# Fitting a nanobody to a MalT-like TPR domain

The site on this MalT-like TPR region domain-containing protein poses a problem of mixed chemistry. Its helices and an adjoining loop present aromatic rings and small nonpolar side chains among polar groups. A binder must cover the greasy surfaces while leaving buried polar atoms with hydrogen-bond partners.

Target sequence: MYNLVHNFIRTLSLAEELGDAAVEAQACYSLGNTYTLLREYRVAEEYHARHLAAARRLQDRVGEGRACWSLGNAHAALGNHEKALYFANEHYNISKEVSFVQDGAPVA

Starting nanobody: EVQLVESGGGLVQAGGSLRLFCAASGFTFSDYGMAWLRQAPGKRREWVALIFPAGITIYADSVKDRFTISRDNAKNTVSLQMNSLKPEDTAIYFCARDKYFTGLLWGQGTQVTVSS

All structures here are predicted, and the outcomes are calculated from them rather than measured. Numbering is sequential along each chain, without an antibody numbering scheme.

At the start, the binder's CDR2 lies against target Trp69 and the helix bearing Ala88 and His91. In CDR3, binder Phe101 nestles among target residues including Val62, Ile94 and Phe100. Binder Leu104 and Trp106 make backbone hydrogen bonds with the target loop. Each variant is built on, and compared with, the best design so far.

## G33M/L104K

What happens when the binder takes methionine at position 33 in CDR1 and lysine at 104 in CDR3?

Predicted affinity is far lower, and the pair is dropped. No reliable binding arrangement emerges. Binder Gly33 only grazed target Trp69, while Leu104 rested against target Phe100 and Val101. Added bulk or a charge beside nonpolar groups could be responsible.

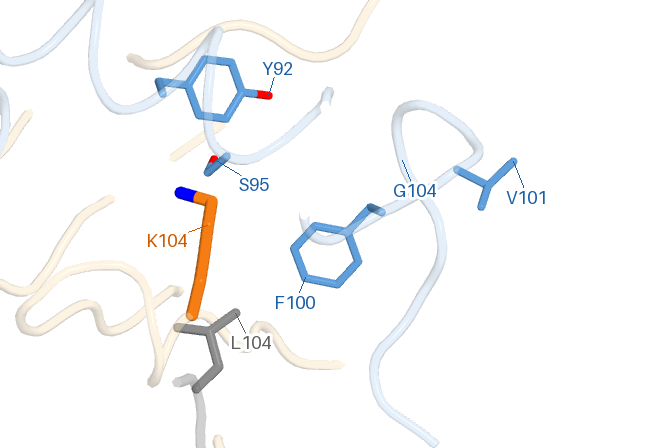
L104K near target Phe100 and Val101, with the old side chain gray, the new one orange and target residues blue. The close-ups each come from a single predicted structure, whose polar contacts are dashed; the text counts only contacts that most of the models share.

## D31E/L50F/F52W

How does the design respond to a longer acid in CDR1 and larger, aromatic residues in CDR2?

Predicted affinity is higher, and all three mutations are carried forward. Binder Phe50 lies against target Trp69, whereas leucine merely brushed target His91. Binder Trp52 keeps the old ring's contacts, adds target Asn73 and hydrogen-bonds to the backbone of Trp69. Binder Glu31 stays peripheral, and Asp98 loses its bond to target His91. Fuller aromatic packing probably helps, though no mutation is isolated.

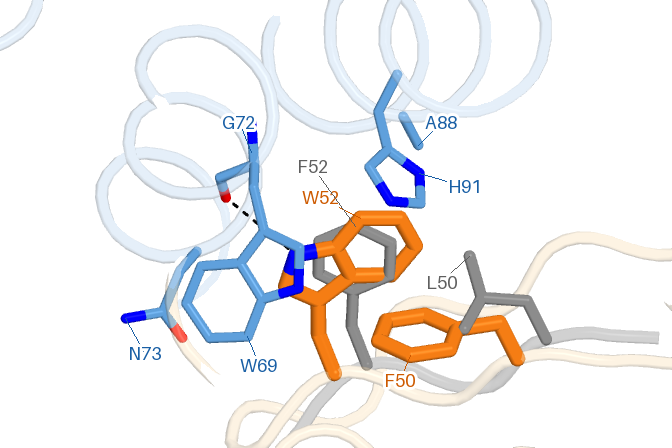
F52W and L50F with target Trp69, Asn73, Ala88 and His91.

## I56L/G103M

What follows from leucine at 56 in CDR2 and methionine at 103 in CDR3?

The pair is predicted to be advantageous and joins the best design so far. Binder residue 56 keeps target Ala84 but trades Ala76 and Leu85 for Gly72 and Ala88, while Met103 only skims the target loop. The backbones of binder Ala54 and Phe101 gain hydrogen bonds to target Asn73 and Arg66, respectively. The loops may sit better, but either mutation could account for that.

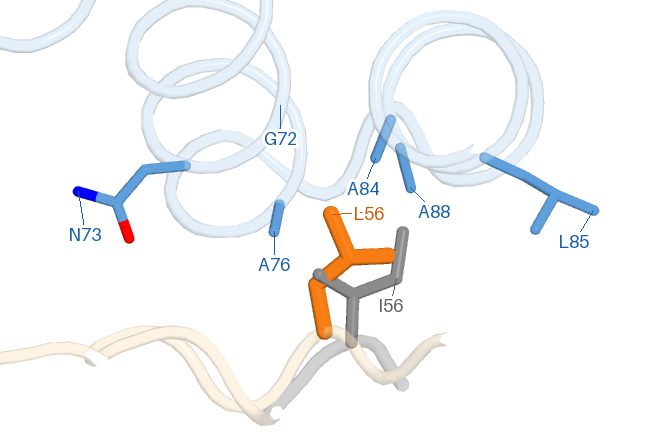
I56L among target Gly72, Ala76, Ala84, Leu85 and Ala88.

## Y100E

How does glutamate fare in place of the binder's Tyr100 in CDR3?

It brings a large predicted loss and is set aside. The tyrosine lay against target Asn33 and Trp69. Glutamate still touches Trp69 and hydrogen-bonds to target Tyr29, Asn33 and, through backbone, Arg66. Meanwhile binder Ala54 loses its hold on target Asn73 and Ala77. The new bonds apparently cannot repay losing a broad ring and stripping water from a charge.

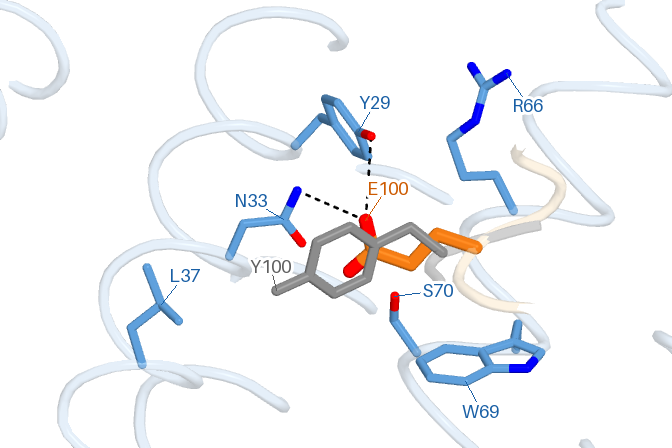
Y100E beside target Tyr29, Asn33, Arg66 and Trp69.

## G33K/I58T

What is the effect of lysine at 33 in CDR1 with threonine at 58 in CDR2?

Predicted affinity falls sharply, so neither stays. Binder Lys33 reaches target Trp69 and hydrogen-bonds to His91, but binder Phe50 loses its contact with that tryptophan and Trp52 its bond to it. Binder Thr58 hardly reaches target Ala88 and Asn89, which isoleucine covered. Crowding by lysine and thinner packing by threonine are both plausible causes.

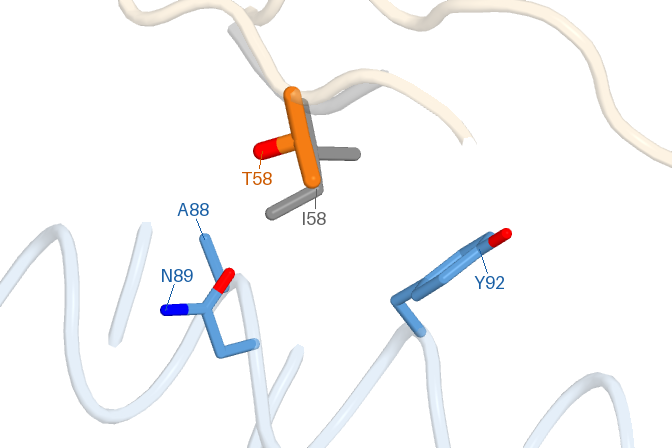
I58T facing target Ala88, Asn89 and Tyr92.

## I58Q/M103T

Where do glutamine at 58 and threonine at 103 leave the design?

They are predicted to be very damaging and are discarded. Binder Gln58 touches target Ala88 and Tyr92 and hydrogen-bonds to Asn89 and the Ala88 backbone, while Thr103 has little contact. Binder Trp52 and Ala54, however, lose their bonds to target Trp69 and Asn73. A polar residue at 58 may unsettle CDR2, although threonine could share the blame.

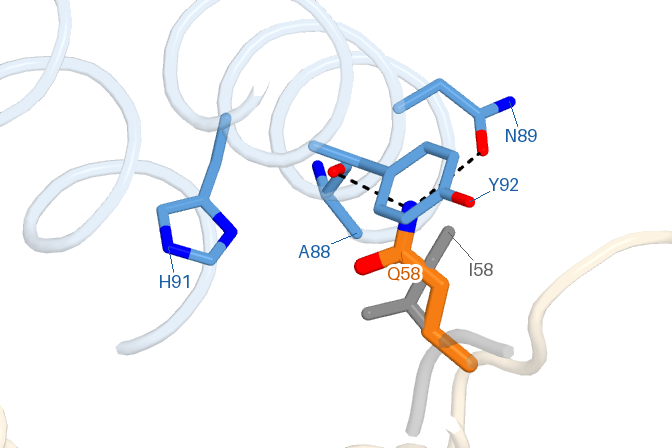
I58Q with target Ala88, Asn89, His91 and Tyr92.

## K99Y/Y100H

What if CDR3 carries tyrosine at 99 and histidine at 100?

Predicted affinity is lower, and the variant is not kept. Binder Lys99 only brushed target Trp69, and tyrosine there finds no lasting partner. Binder His100 preserves the contacts with target Asn33 and Trp69 and adds hydrogen bonds to Asn33 and Ser70. Its smaller, more polar ring may cover Trp69 less well, but the contacts do not clearly explain the loss.

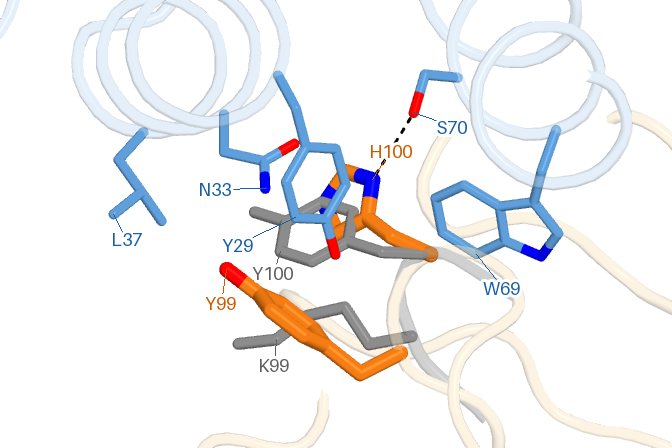
Y100H and K99Y near target Asn33, Trp69 and Ser70.

## W52I/P53K

How do isoleucine at 52 and lysine at 53 affect CDR2?

The predicted loss is large, and both are dropped. The model cannot place this binder with confidence. Binder Trp52 spanned target Trp69, Asn73, Ala88 and His91, and Pro53 leaned on Trp69. The pair removes both a broad aromatic surface and a backbone constraint, either of which could matter.

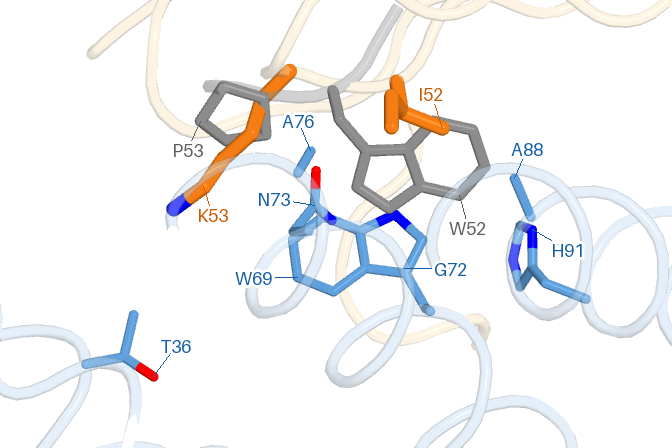
W52I and P53K with target Trp69, Asn73, Ala88 and His91.

## L56T

What does threonine alone do at binder position 56?

Predicted affinity is much lower, so leucine remains. Leucine fitted against target Gly72, Ala84 and Ala88, whereas threonine makes only glancing contacts. Nearby, binder Ala54 loses target Asn73 and Ala77. With such small side chains on the target, the binder probably has to supply the nonpolar bulk, and threonine is short and partly polar.

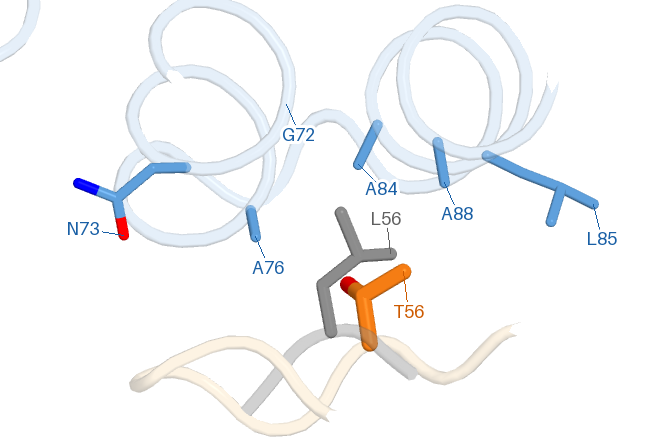
L56T opposite target Gly72, Ala76, Ala84 and Ala88.

## P53I

What comes of exchanging the binder's Pro53 for isoleucine?

This mutation is predicted to be highly damaging and is left behind. Isoleucine touches target Asn73 instead of Trp69, and binder Leu56 slips off target Gly72 and Ala88. Both side chains are nonpolar, so proline's compact shape and its restraint of the CDR2 backbone are the likelier assets.

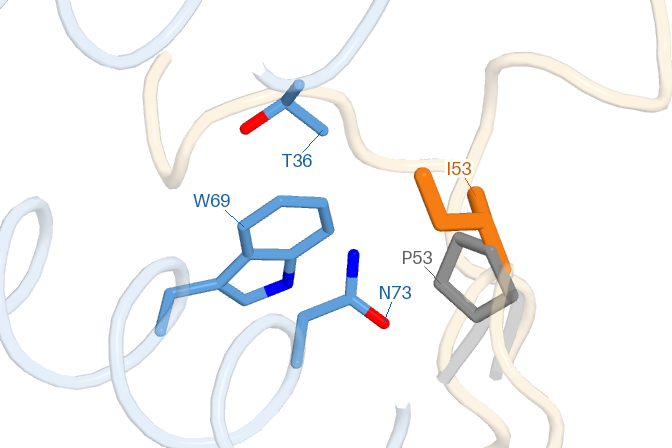
P53I beside target Thr36, Trp69 and Asn73.

## W52N/Y59V

How does CDR2 fare with asparagine at 52 and valine at 59?

Predicted affinity drops steeply, and neither is retained. No dependable complex is modelled. Asparagine can hydrogen-bond but has little of the surface that binder Trp52 spread between target Trp69 and His91. Binder Tyr59 scarcely met target Tyr92, though its replacement could disturb the nanobody itself.

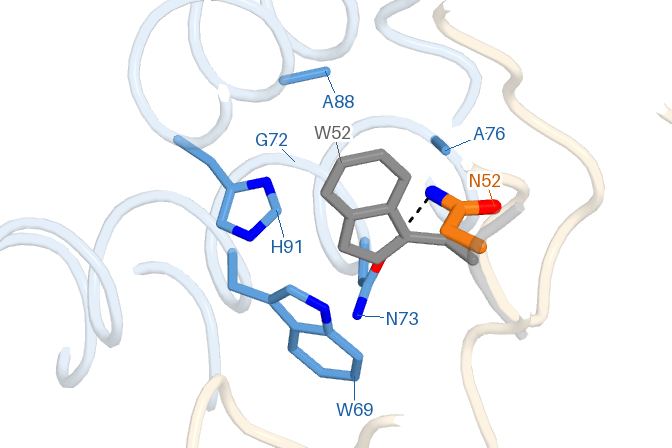
W52N with target Trp69, Asn73, Ala88 and His91.

## P53Q/L56Y/L105E

What results from glutamine at 53 and tyrosine at 56 in CDR2, plus glutamate at 105 in CDR3?

The result is a large predicted loss, and the set is discarded. Its binding position is too uncertain to interpret. The binder gives up proline against target Trp69, puts a bulky ring where leucine met Gly72 and Ala84, and replaces a leucine beside target Ala105 with a charge. Any of these could contribute.

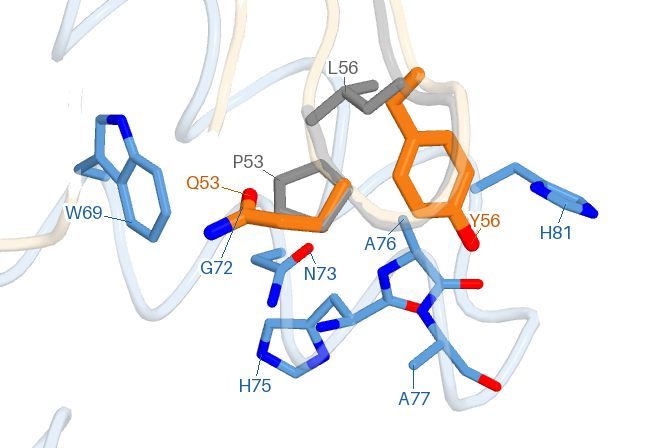
L56Y and P53Q, with the variant laid onto the earlier design's pose, near target Trp69, Gly72, Asn73 and Ala76.

## L105Y

What does tyrosine do in place of the binder's Leu105?

Predicted affinity is far lower, and leucine stays. The side chain's contact moves from target Ala105 to Val107. In the binder's framework, Leu4 loses Val107, and Trp47 loses both its packing and its hydrogen bond with target Ser95. The ring may shift the target loop at the expense of these contacts.

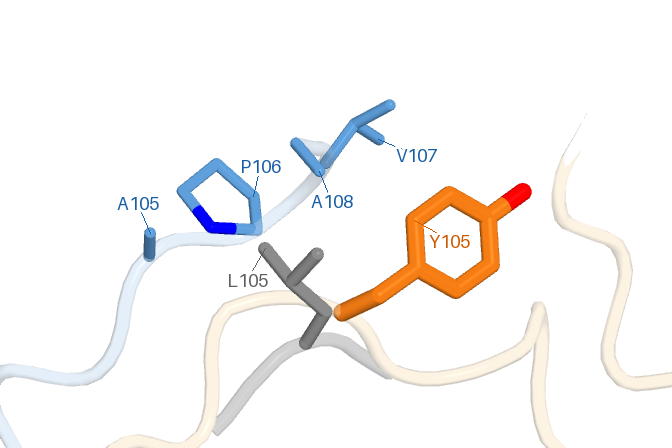
L105Y along target Ala105, Pro106 and Val107.

## T102H

How does histidine at 102 in CDR3 compare with threonine?

It is predicted to be severely damaging and is not adopted. Binder Thr102 lightly touched target Tyr29 and Phe100, and histidine is similarly distant from target Arg66 and Phe100. Binder Ala54 loses its bond to target Asn73, but the contacts leave so large an effect mostly unexplained.

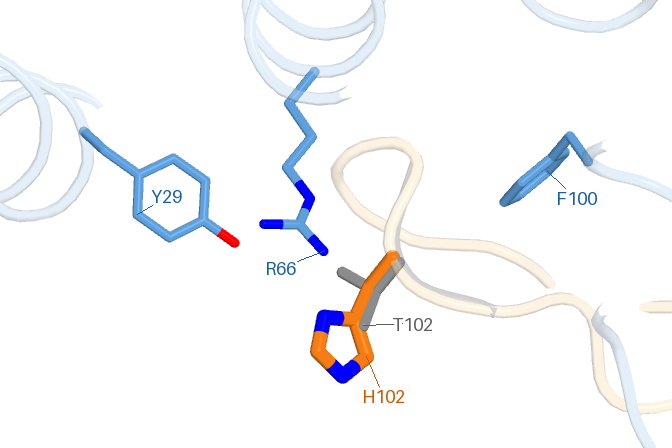
T102H near target Tyr29, Arg66 and Phe100.

## K99P

What happens when proline replaces the binder's Lys99?

A large predicted loss follows, so lysine is kept. No trustworthy pose is found, even though lysine only grazed target Trp69. Proline restricts the backbone and removes an amide hydrogen, which may distort the loop carrying binder Tyr100 and Phe101.

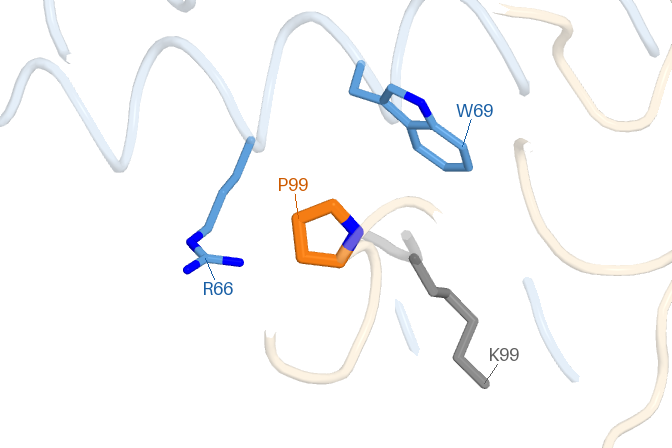
K99P near target Arg66 and Trp69.

## Y59F/L105V

What is the effect of trimming the binder's Tyr59 to phenylalanine and Leu105 to valine?

Predicted affinity is much lower, and both are dropped. The model settles on no convincing complex. Binder Tyr59 had only marginal contact with target Tyr92, while Leu105 rested on target Ala105. The missing hydroxyl or valine's shorter, branched shape might matter, but the cause is unresolved.

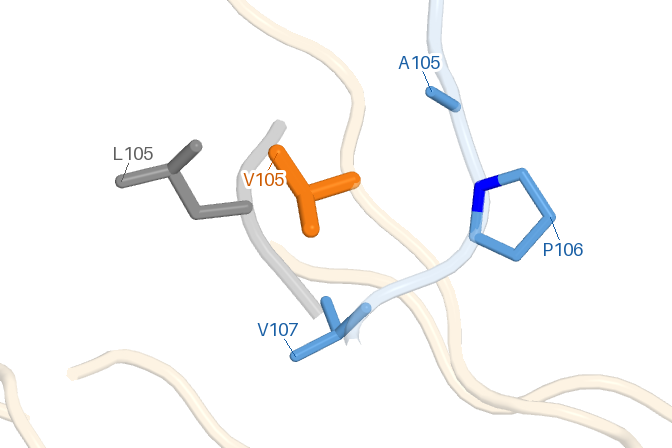
L105V beside target Ala105, Pro106 and Val107.

## W52Y

How does tyrosine compare with tryptophan at binder position 52?

It gives a predicted gain and enters the best design so far. Tyrosine retains the contacts with target Trp69, Asn73, Ala88 and His91, and hydrogen-bonds to His91 instead of the Trp69 backbone. Binder Phe50 gains His91 and Phe101 gains target Val62, although binder Trp47 loses its bond to target Ser95. A smaller ring bearing a hydroxyl seems to fit this space better.

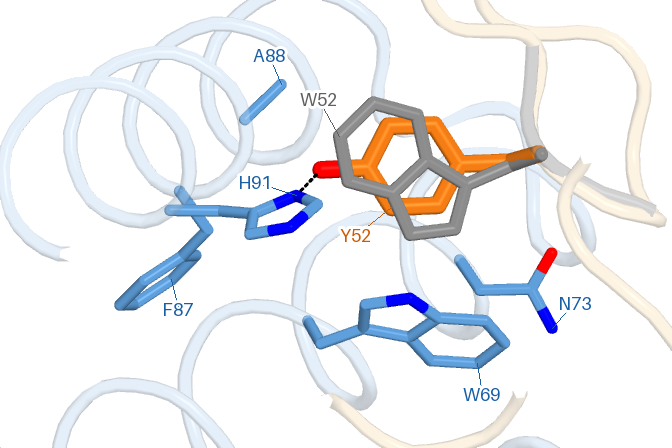
W52Y among target Trp69, Asn73, Ala88 and His91.

## L104K

What does lysine at 104 in CDR3 do on its own?

It is predicted to be strongly damaging, so leucine is retained. The backbone hydrogen bond to target Ala105 survives, but the side-chain contacts with target Phe100 and Val101 vanish. Binder Arg45 trades its packing against Val101 for a bond to that residue's backbone. This nonpolar patch appears to suit a charge poorly, which could also explain the G33M/L104K result.

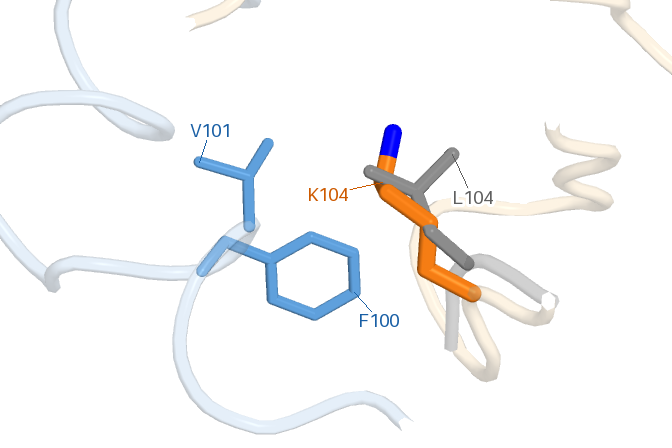
L104K beside target Phe100 and Val101.

## What this target wants

The best design overall carries D31E/L50F/F52Y/I56L/G103M. Its interface is modelled with confidence, and its predicted affinity is far higher than that of the starting nanobody.

Final sequence: EVQLVESGGGLVQAGGSLRLFCAASGFTFSEYGMAWLRQAPGKRREWVAFIYPAGLTIYADSVKDRFTISRDNAKNTVSLQMNSLKPEDTAIYFCARDKYFTMLLWGQGTQVTVSS

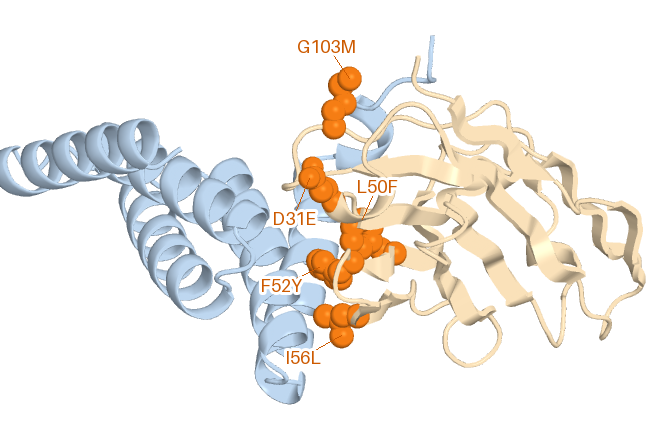
The final complex, with the target pale blue, the binder pale orange and side chains that differ from the start as orange spheres.

The predictions favor aromatic rings around target Trp69 and His91: binder Tyr52 and Tyr100, with Phe50, which was introduced only alongside other mutations. In CDR2 they also favor proline at 53 and aliphatic side chains at 56 and 58 to cover the target's small residues.

Along the target loop, they favor binder Leu104 against target Phe100 and Val101, with leucine at 105 as well. Binder Phe101, Trp47 and Trp106 make extensive contacts but were never varied. The individual value of binder Glu31 and Met103 is unknown.

The predictions argue against charge at binder positions 100 and 104, threonine at 56, proline at 99, histidine at 102 and tyrosine at 105. Less directly, they discourage bulk at 33 and nonaromatic residues at 52. Extra hydrogen bonds do not by themselves raise predicted affinity, and the one gained by Tyr52 comes with its aromatic packing intact.